Biochemist: The target is an RNA polymerase sigma factor from Saprospirales, possibly just one domain of it.

Target sequence: MEEESRWIIAARKGNRLAFRRLVEKYQNYVFTIALRILKRREVAEEVAQDVFLKVYTTLDSFEGKSKFSTWLYTIAYRTAIDVARKKQLPTQELADERTGNWKDDFHEDGLQRVSRQDLQQYLKQAIDQLDPLDASIITLYYLHEKMVKEIAEITGLTETNIKTKLYRLRDRLRETLTQQLGTEIEDML

Starting binder sequence: QMSKRERRIFLILFKKLLEMYKESGGKDDVLKLLLAIMIDMLRENSDDEDEDEVEEILEEFEALR

This is the structural model for those sequences.
């Protein structure tokens, strides 16, 4: 039997140790979600704490119809979006400023000679620079394998809008990969 | 939508990213996300010339998921 399932069952019954194990497993996951939306470390840390407080008080509402990580994502997303609206954080250019110490090597992104680690870091930066809503949509669809209908419920967007955003994001990724990395790859041919 | 040249570049990049994903033990979520997106794009833009190659890399990635 999976350990996480046992922790969830026990935590629903009030077992504090089981709940702490869930927090330890998911604290970085929740922080990363909040950071991608809020772009500010201090605010993201505060939101992550608020998310786990909400989880603690609402865990018995988790019906097991979805993965726990998906249910948790929804709480983290909604909490972070509500905070972003209350603080009136800019949505246009906020995403490119800082992501903690992600930037210490970024001026040297190896387009001239791409090592494996440099390629991974470059692509991670490209994903992190997406608008928070767009990043959430592609993560939900491709990483968490959510149906478009579920993403619509989480984000408040229509299914048509989500399908259009997914198409445009894939097309933008194609252009980025072929234009910025294409020269390096062609030299390998 | 994808030219033959762009598709070829995509396949080469996919293989390099897949190697990196294997080295992570299948635990790099950014790589998993990128590979999943690229699979969708390769499936939508099928090309008879690389059909066997695409099928092989798809099977390899699915075995790691």

Structural biologist: All structures and affinity changes here are computed, not measured, and each outcome reflects how a structure prediction model rates that variant's interface.

Biochemist: What does A36G, in the binder's second helix, do?

Structural biologist: It is expected to enhance affinity and becomes the best design so far. A36 rests against target Y142, whereas glycine only grazes it. The binder shifts: its V30 reaches target L123 and its K32 forms a salt bridge with target E145, while its I12 and L13 lose some hydrophobic contacts. Removing the methyl group may let the helix settle differently.

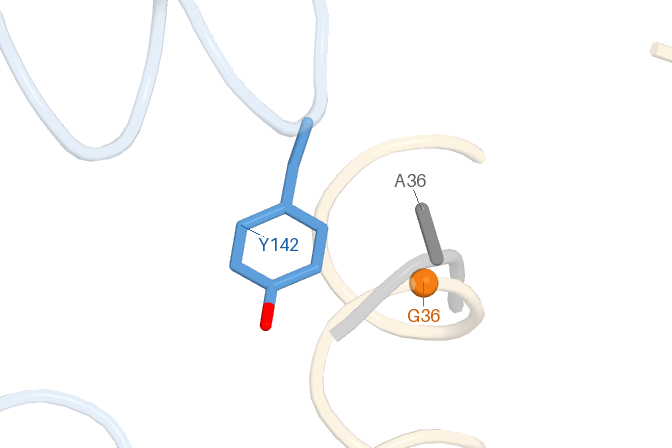
A36G beside target Y142, with the old side chain gray, the new one orange and target residues blue. Here and below, any dashes link polar atoms that lie close in one sampled model; the discussion ignores those that don't recur across predictions.

Biochemist: Keeping G36, what about D28Q with D29M?

Structural biologist: The pair is expected to reduce affinity. In the binder's loop, position 28 trades a salt bridge with target R116 for a hydrogen bond to Q120. Position 29, opening the second helix, still touches target L143. Two negative charges go at once, so neither swap can be singled out.

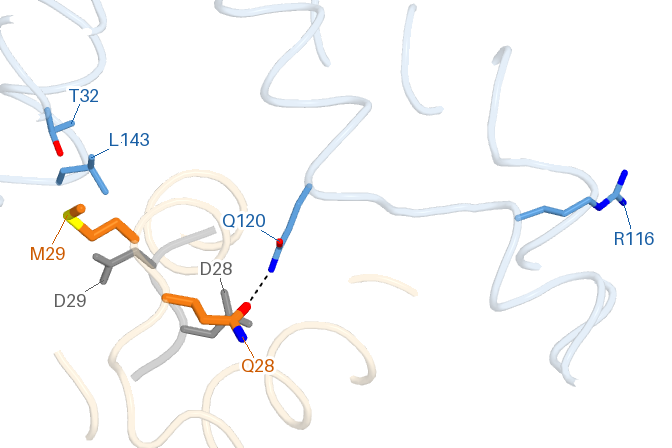
D28Q and D29M with target T32, R116, Q120 and L143.

Biochemist: And D28S alone?

Structural biologist: Predicted affinity is essentially unchanged, so D28 stays. Serine gives up the bridge to target R116 and merely brushes W102. That bridge therefore seems dispensable, and its loss alone is unlikely to explain the previous variant.

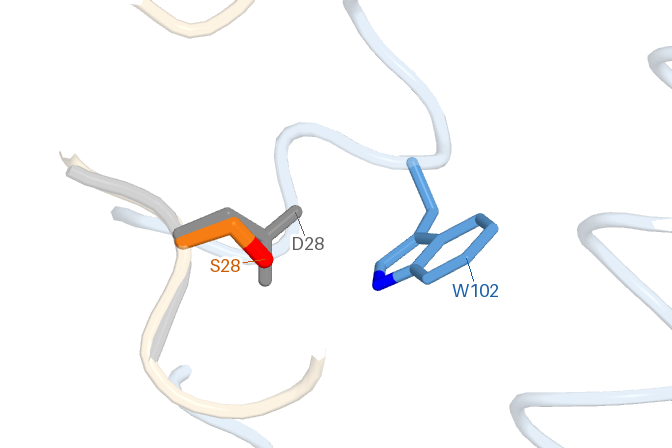
D28S near target W102, with the old binder overlaid on the new pose.

Biochemist: How does E6K fare in the first helix?

Structural biologist: It is expected to reduce affinity. Binder E6 forms a salt bridge with target R174 and lies against T178, while lysine finds no lasting partner. The reversal puts a positive charge near an arginine, which suggests this spot prefers an acid.

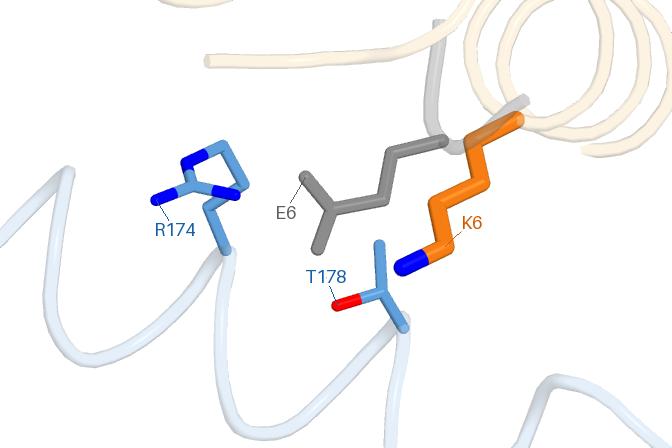
E6K with target R174 and T178.

Biochemist: What about R8Y together with R65L?

Structural biologist: Lower affinity is predicted. Binder R8 only skims target L189, and tyrosine makes no stable contact. At the binder's C-terminus, R65 lightly touches target Y142 and E145, and leucine just E145. Such faint contacts don't explain the drop.

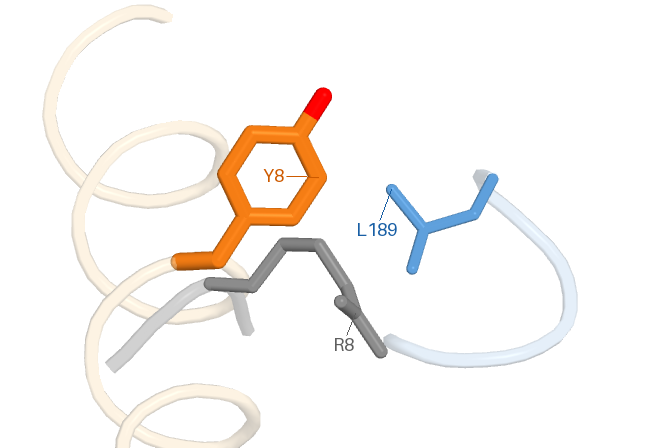
R8Y near target L189.

Biochemist: What happens with D29P?

Structural biologist: This swap is expected to reduce affinity. Both residues touch target L143, so the contacts offer no explanation. Aspartate often stabilizes the start of a helix, a role that proline here and methionine earlier might fill less well.

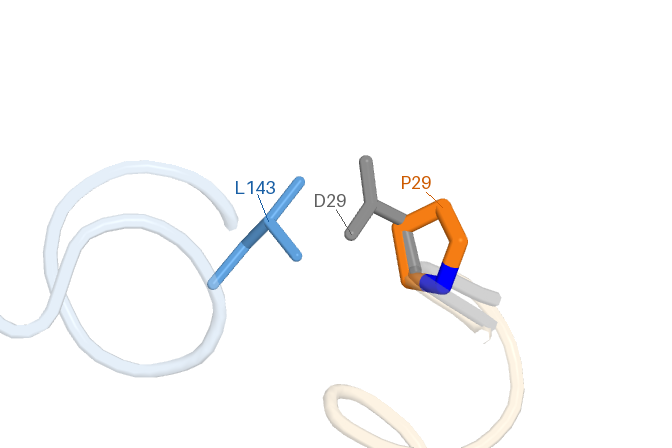
D29P beside target L143.

Biochemist: And L34P with I37T, further along that helix?

Structural biologist: They are expected to reduce affinity sharply. Binder L34 is at the edge of target L177, and I37 nestles among I138, Y142, R170 and L173. The variant cannot be placed reliably, so its contacts are unknown. Proline disrupts the middle of a helix and threonine offers less hydrophobic surface; either could be responsible.

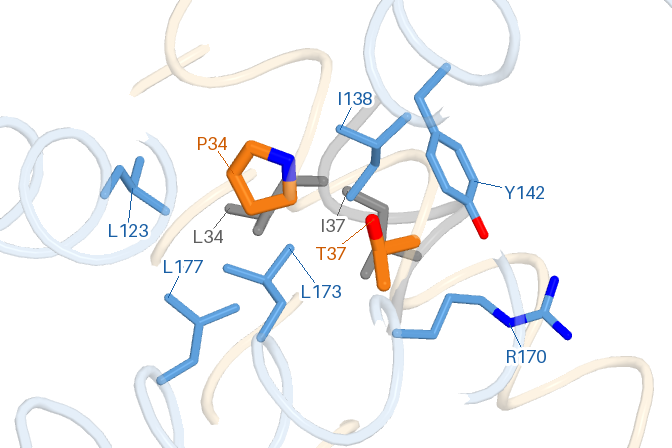
L34P and I37T with target L123, I138, Y142, R170, L173 and L177.

Biochemist: How about E6R plus L33A?

Structural biologist: A large loss of affinity is predicted, again without a trustworthy binding arrangement. Arginine removes the acid that pairs with target R174, echoing E6K. Alanine removes most of a side chain lying against target L123 and Y142. Both plausibly hurt, but their shares are unknown.

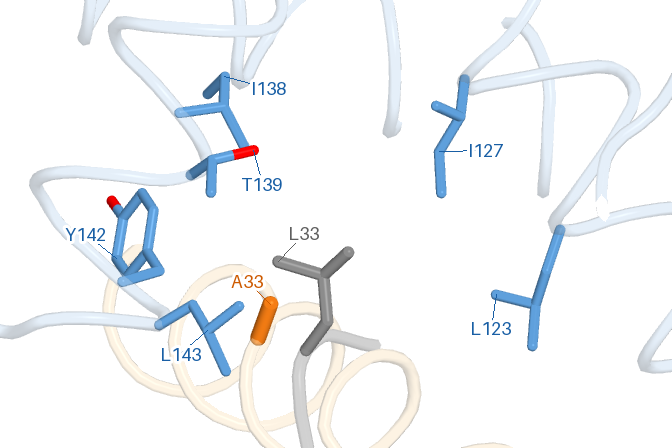
L33A with target L123, I127, I138, T139, Y142 and L143.

Biochemist: What do M20L and M41Y do together?

Structural biologist: The expectation is greatly reduced affinity. In the first helix, position 20 keeps target R116 but loses L119. In the second, M41 lies against target R170, L173 and R174, whereas tyrosine hydrogen bonds to D171 and R174 and leaves the other two. The new polar bonds may not repay the lost hydrophobic packing, though neither swap is isolated.

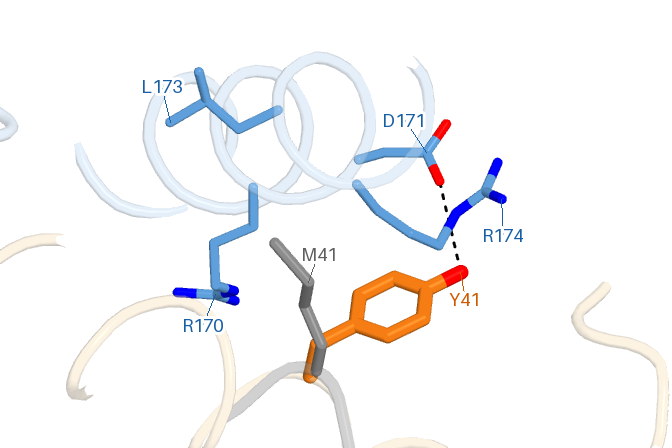
M41Y with target R170, D171, L173 and R174.

Biochemist: And L33M with M41L?

Structural biologist: This pair is expected to enhance affinity, giving a new best design so far. Position 33 moves from target L123 and Y142 to I138, Y142 and L143. L41 keeps target R170 and R174 but loses L173, and binder L34 now sits firmly against target L177. Flexible methionine may fit its hydrophobic patch better, but the credit belongs to the pair.

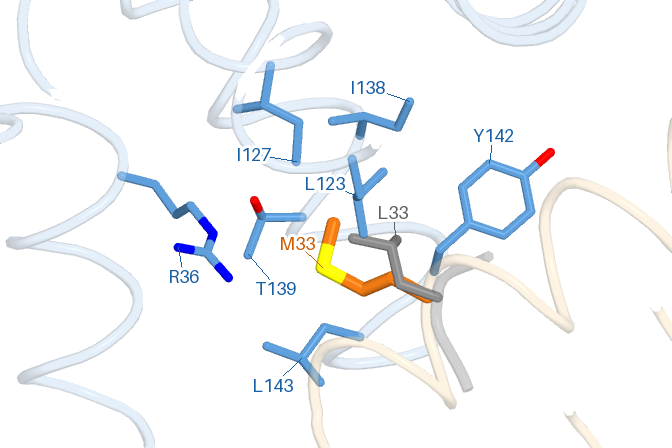
L33M with target R36, L123, I127, I138, T139, Y142 and L143.

Biochemist: With both carried forward, what about V30T and M33N?

Structural biologist: Predicted affinity falls steeply. Binder V30 lies against target Q120 and L123, while threonine only grazes target R36. Asparagine at 33 touches target L143 and hydrogen bonds to its backbone, but abandons I138 and Y142. Polar groups are costly to bury, and probably suit this largely hydrophobic surface poorly.

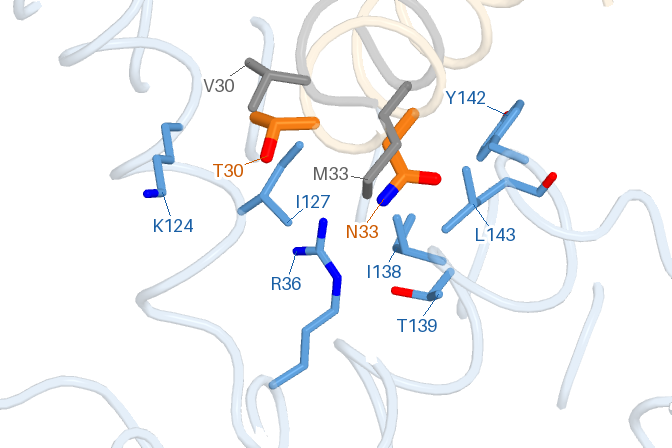
V30T and M33N with target R36, K124, I127, I138, T139, Y142 and L143.

Biochemist: What comes of L17A with F61W?

Structural biologist: Together they are expected to enhance affinity, and this is now the best design so far. Shortening position 17, in the first helix, nearly removes its contact with target L119. Position 61, in the third, has no consistent target contact either way. The contacts don't explain the gain; the binder's own helices might fit together differently.

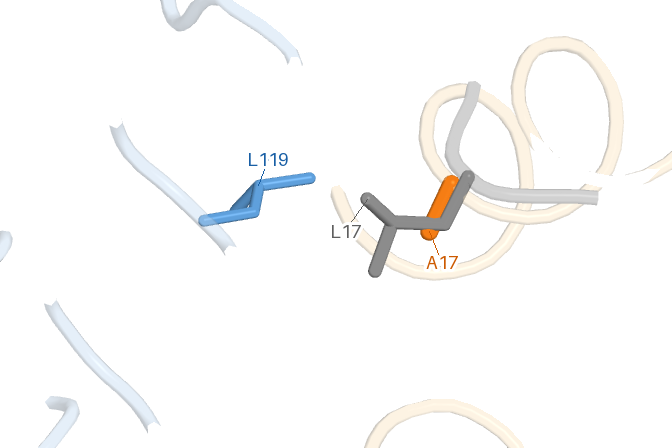
L17A beside target L119.

Biochemist: Building on that, how do I12A and K16V fare?

Structural biologist: They are expected to reduce affinity substantially. Position 12 moves from target M188 to L189, and position 16 from V114 to M188. Binder R5 and I9 both lose target L189. Shortening both side chains may loosen the first helix's hold on the target's C-terminal end.

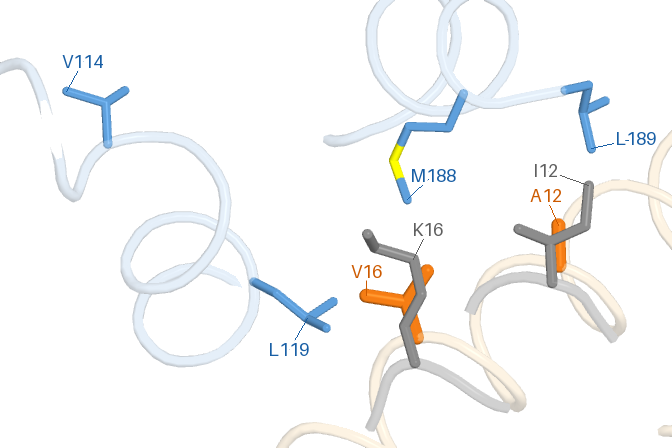
I12A and K16V with target V114, L119, M188 and L189.

Biochemist: And K16V by itself?

Structural biologist: It is also predicted to reduce affinity, though less severely. Valine touches target L111 instead of V114, and binder R5 and I9 again lose target L189, despite new contacts around target I185. The comparison suggests I12A adds to the damage in the pair.

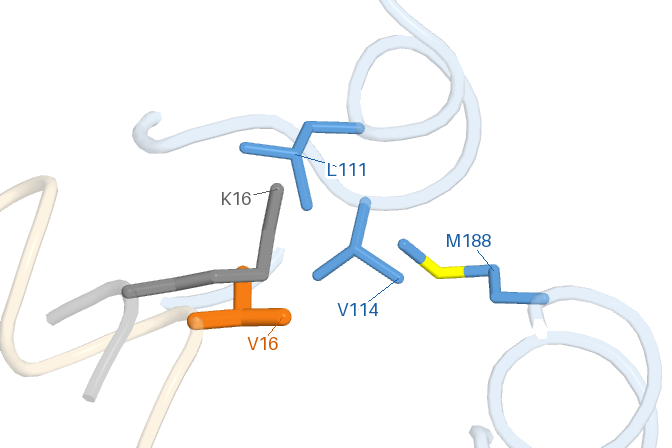
K16V with target L111, V114 and M188.

Biochemist: What about M20H?

Structural biologist: No real change in affinity is expected, so M20 stays. Both side chains lie against target S115 and R116. Histidine loses L119 but hydrogen bonds to the backbone of target V114, perhaps an even exchange.

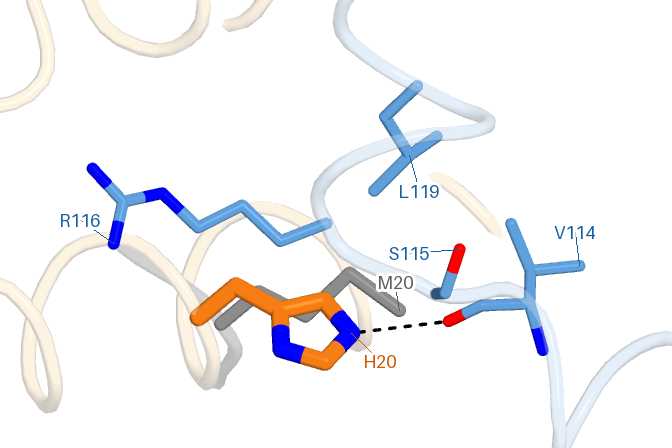
M20H with target V114, S115, R116 and L119.

Biochemist: How does K16V do alongside K32N?

Structural biologist: That combination is expected to reduce affinity markedly. V16 leaves target V114 and just brushes L119. Binder K32's salt bridge with target E145 becomes a neutral hydrogen bond, and binder V30 loses target L123. The drop exceeds that of K16V alone, so the charge pair probably helps.

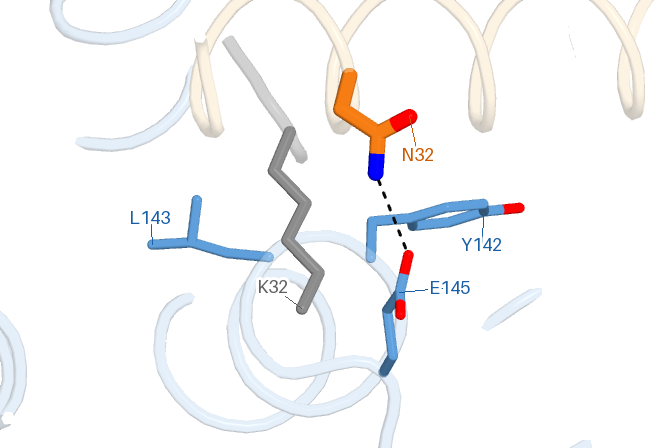
K32N with target Y142, L143 and E145.

Biochemist: And K16V with M20H?

Structural biologist: Predicted affinity holds about level, and neither swap is kept. V16 now touches target Q112, while H20 again bonds to the V114 backbone. Binder R8 gains a salt bridge with target E108, and binder L13 reaches V114. Histidine seems to offset valine's cost, perhaps through these rearranged contacts.

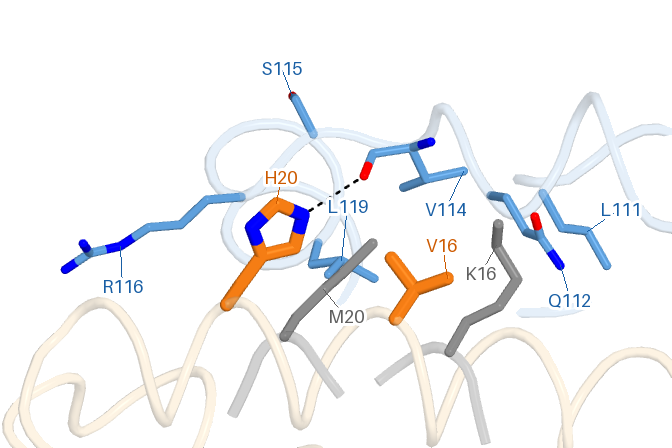
K16V and M20H with target L111, Q112, V114, S115, R116 and L119.

Biochemist: Which design is best overall?

Structural biologist: The one carrying L17A, L33M, A36G, M41L and F61W. It is expected to enhance affinity greatly over the start, and its interface is predicted with confidence.

Final binder sequence: QMSKRERRIFLILFKKALEMYKESGGKDDVLKMLLGIMIDLLRENSDDEDEDEVEEILEEWEALR

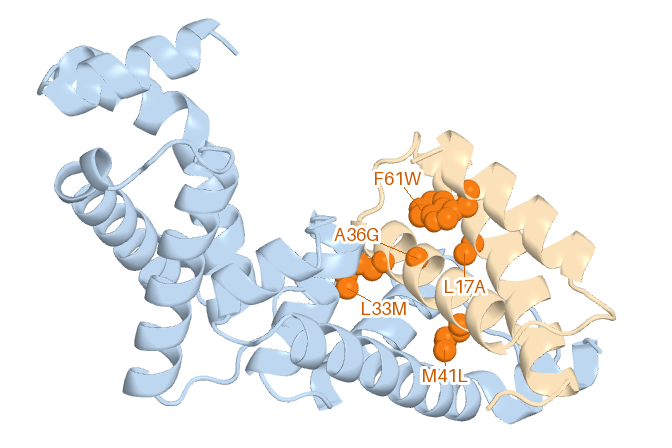
The final complex, with the target pale blue, the binder pale orange and side chains that differ from the start as orange spheres.

Biochemist: So what does this target want from a binder?

Structural biologist: The predictions favor a hydrophobic face on the second helix: binder V30, M33, L34 and I37 covering target L119, L123, I138, Y142, L143 and L177. Glycine suits position 36, and L41 lies along target R170 and R174. On the first helix, binder I9 and I12 hold target I185, M188 and L189, while L13 and M20 cover L119 and the long K16 reaches V114.

Around that core, they favor complementary charges: binder E6 facing target R174 and K32 facing E145, with binder D40 and E44 beside target Y142 and R170, though those two acids are untested. D29 is best kept, while position 28 tolerates serine and position 20 histidine.

They disfavor a positive charge at 6, proline at 29, and valine at 16 unless H20 accompanies it. On the evidence of paired swaps only, they also argue against proline at 34, tyrosine at 41, alanine at 12, and small or polar replacements at 30, 33 and 37.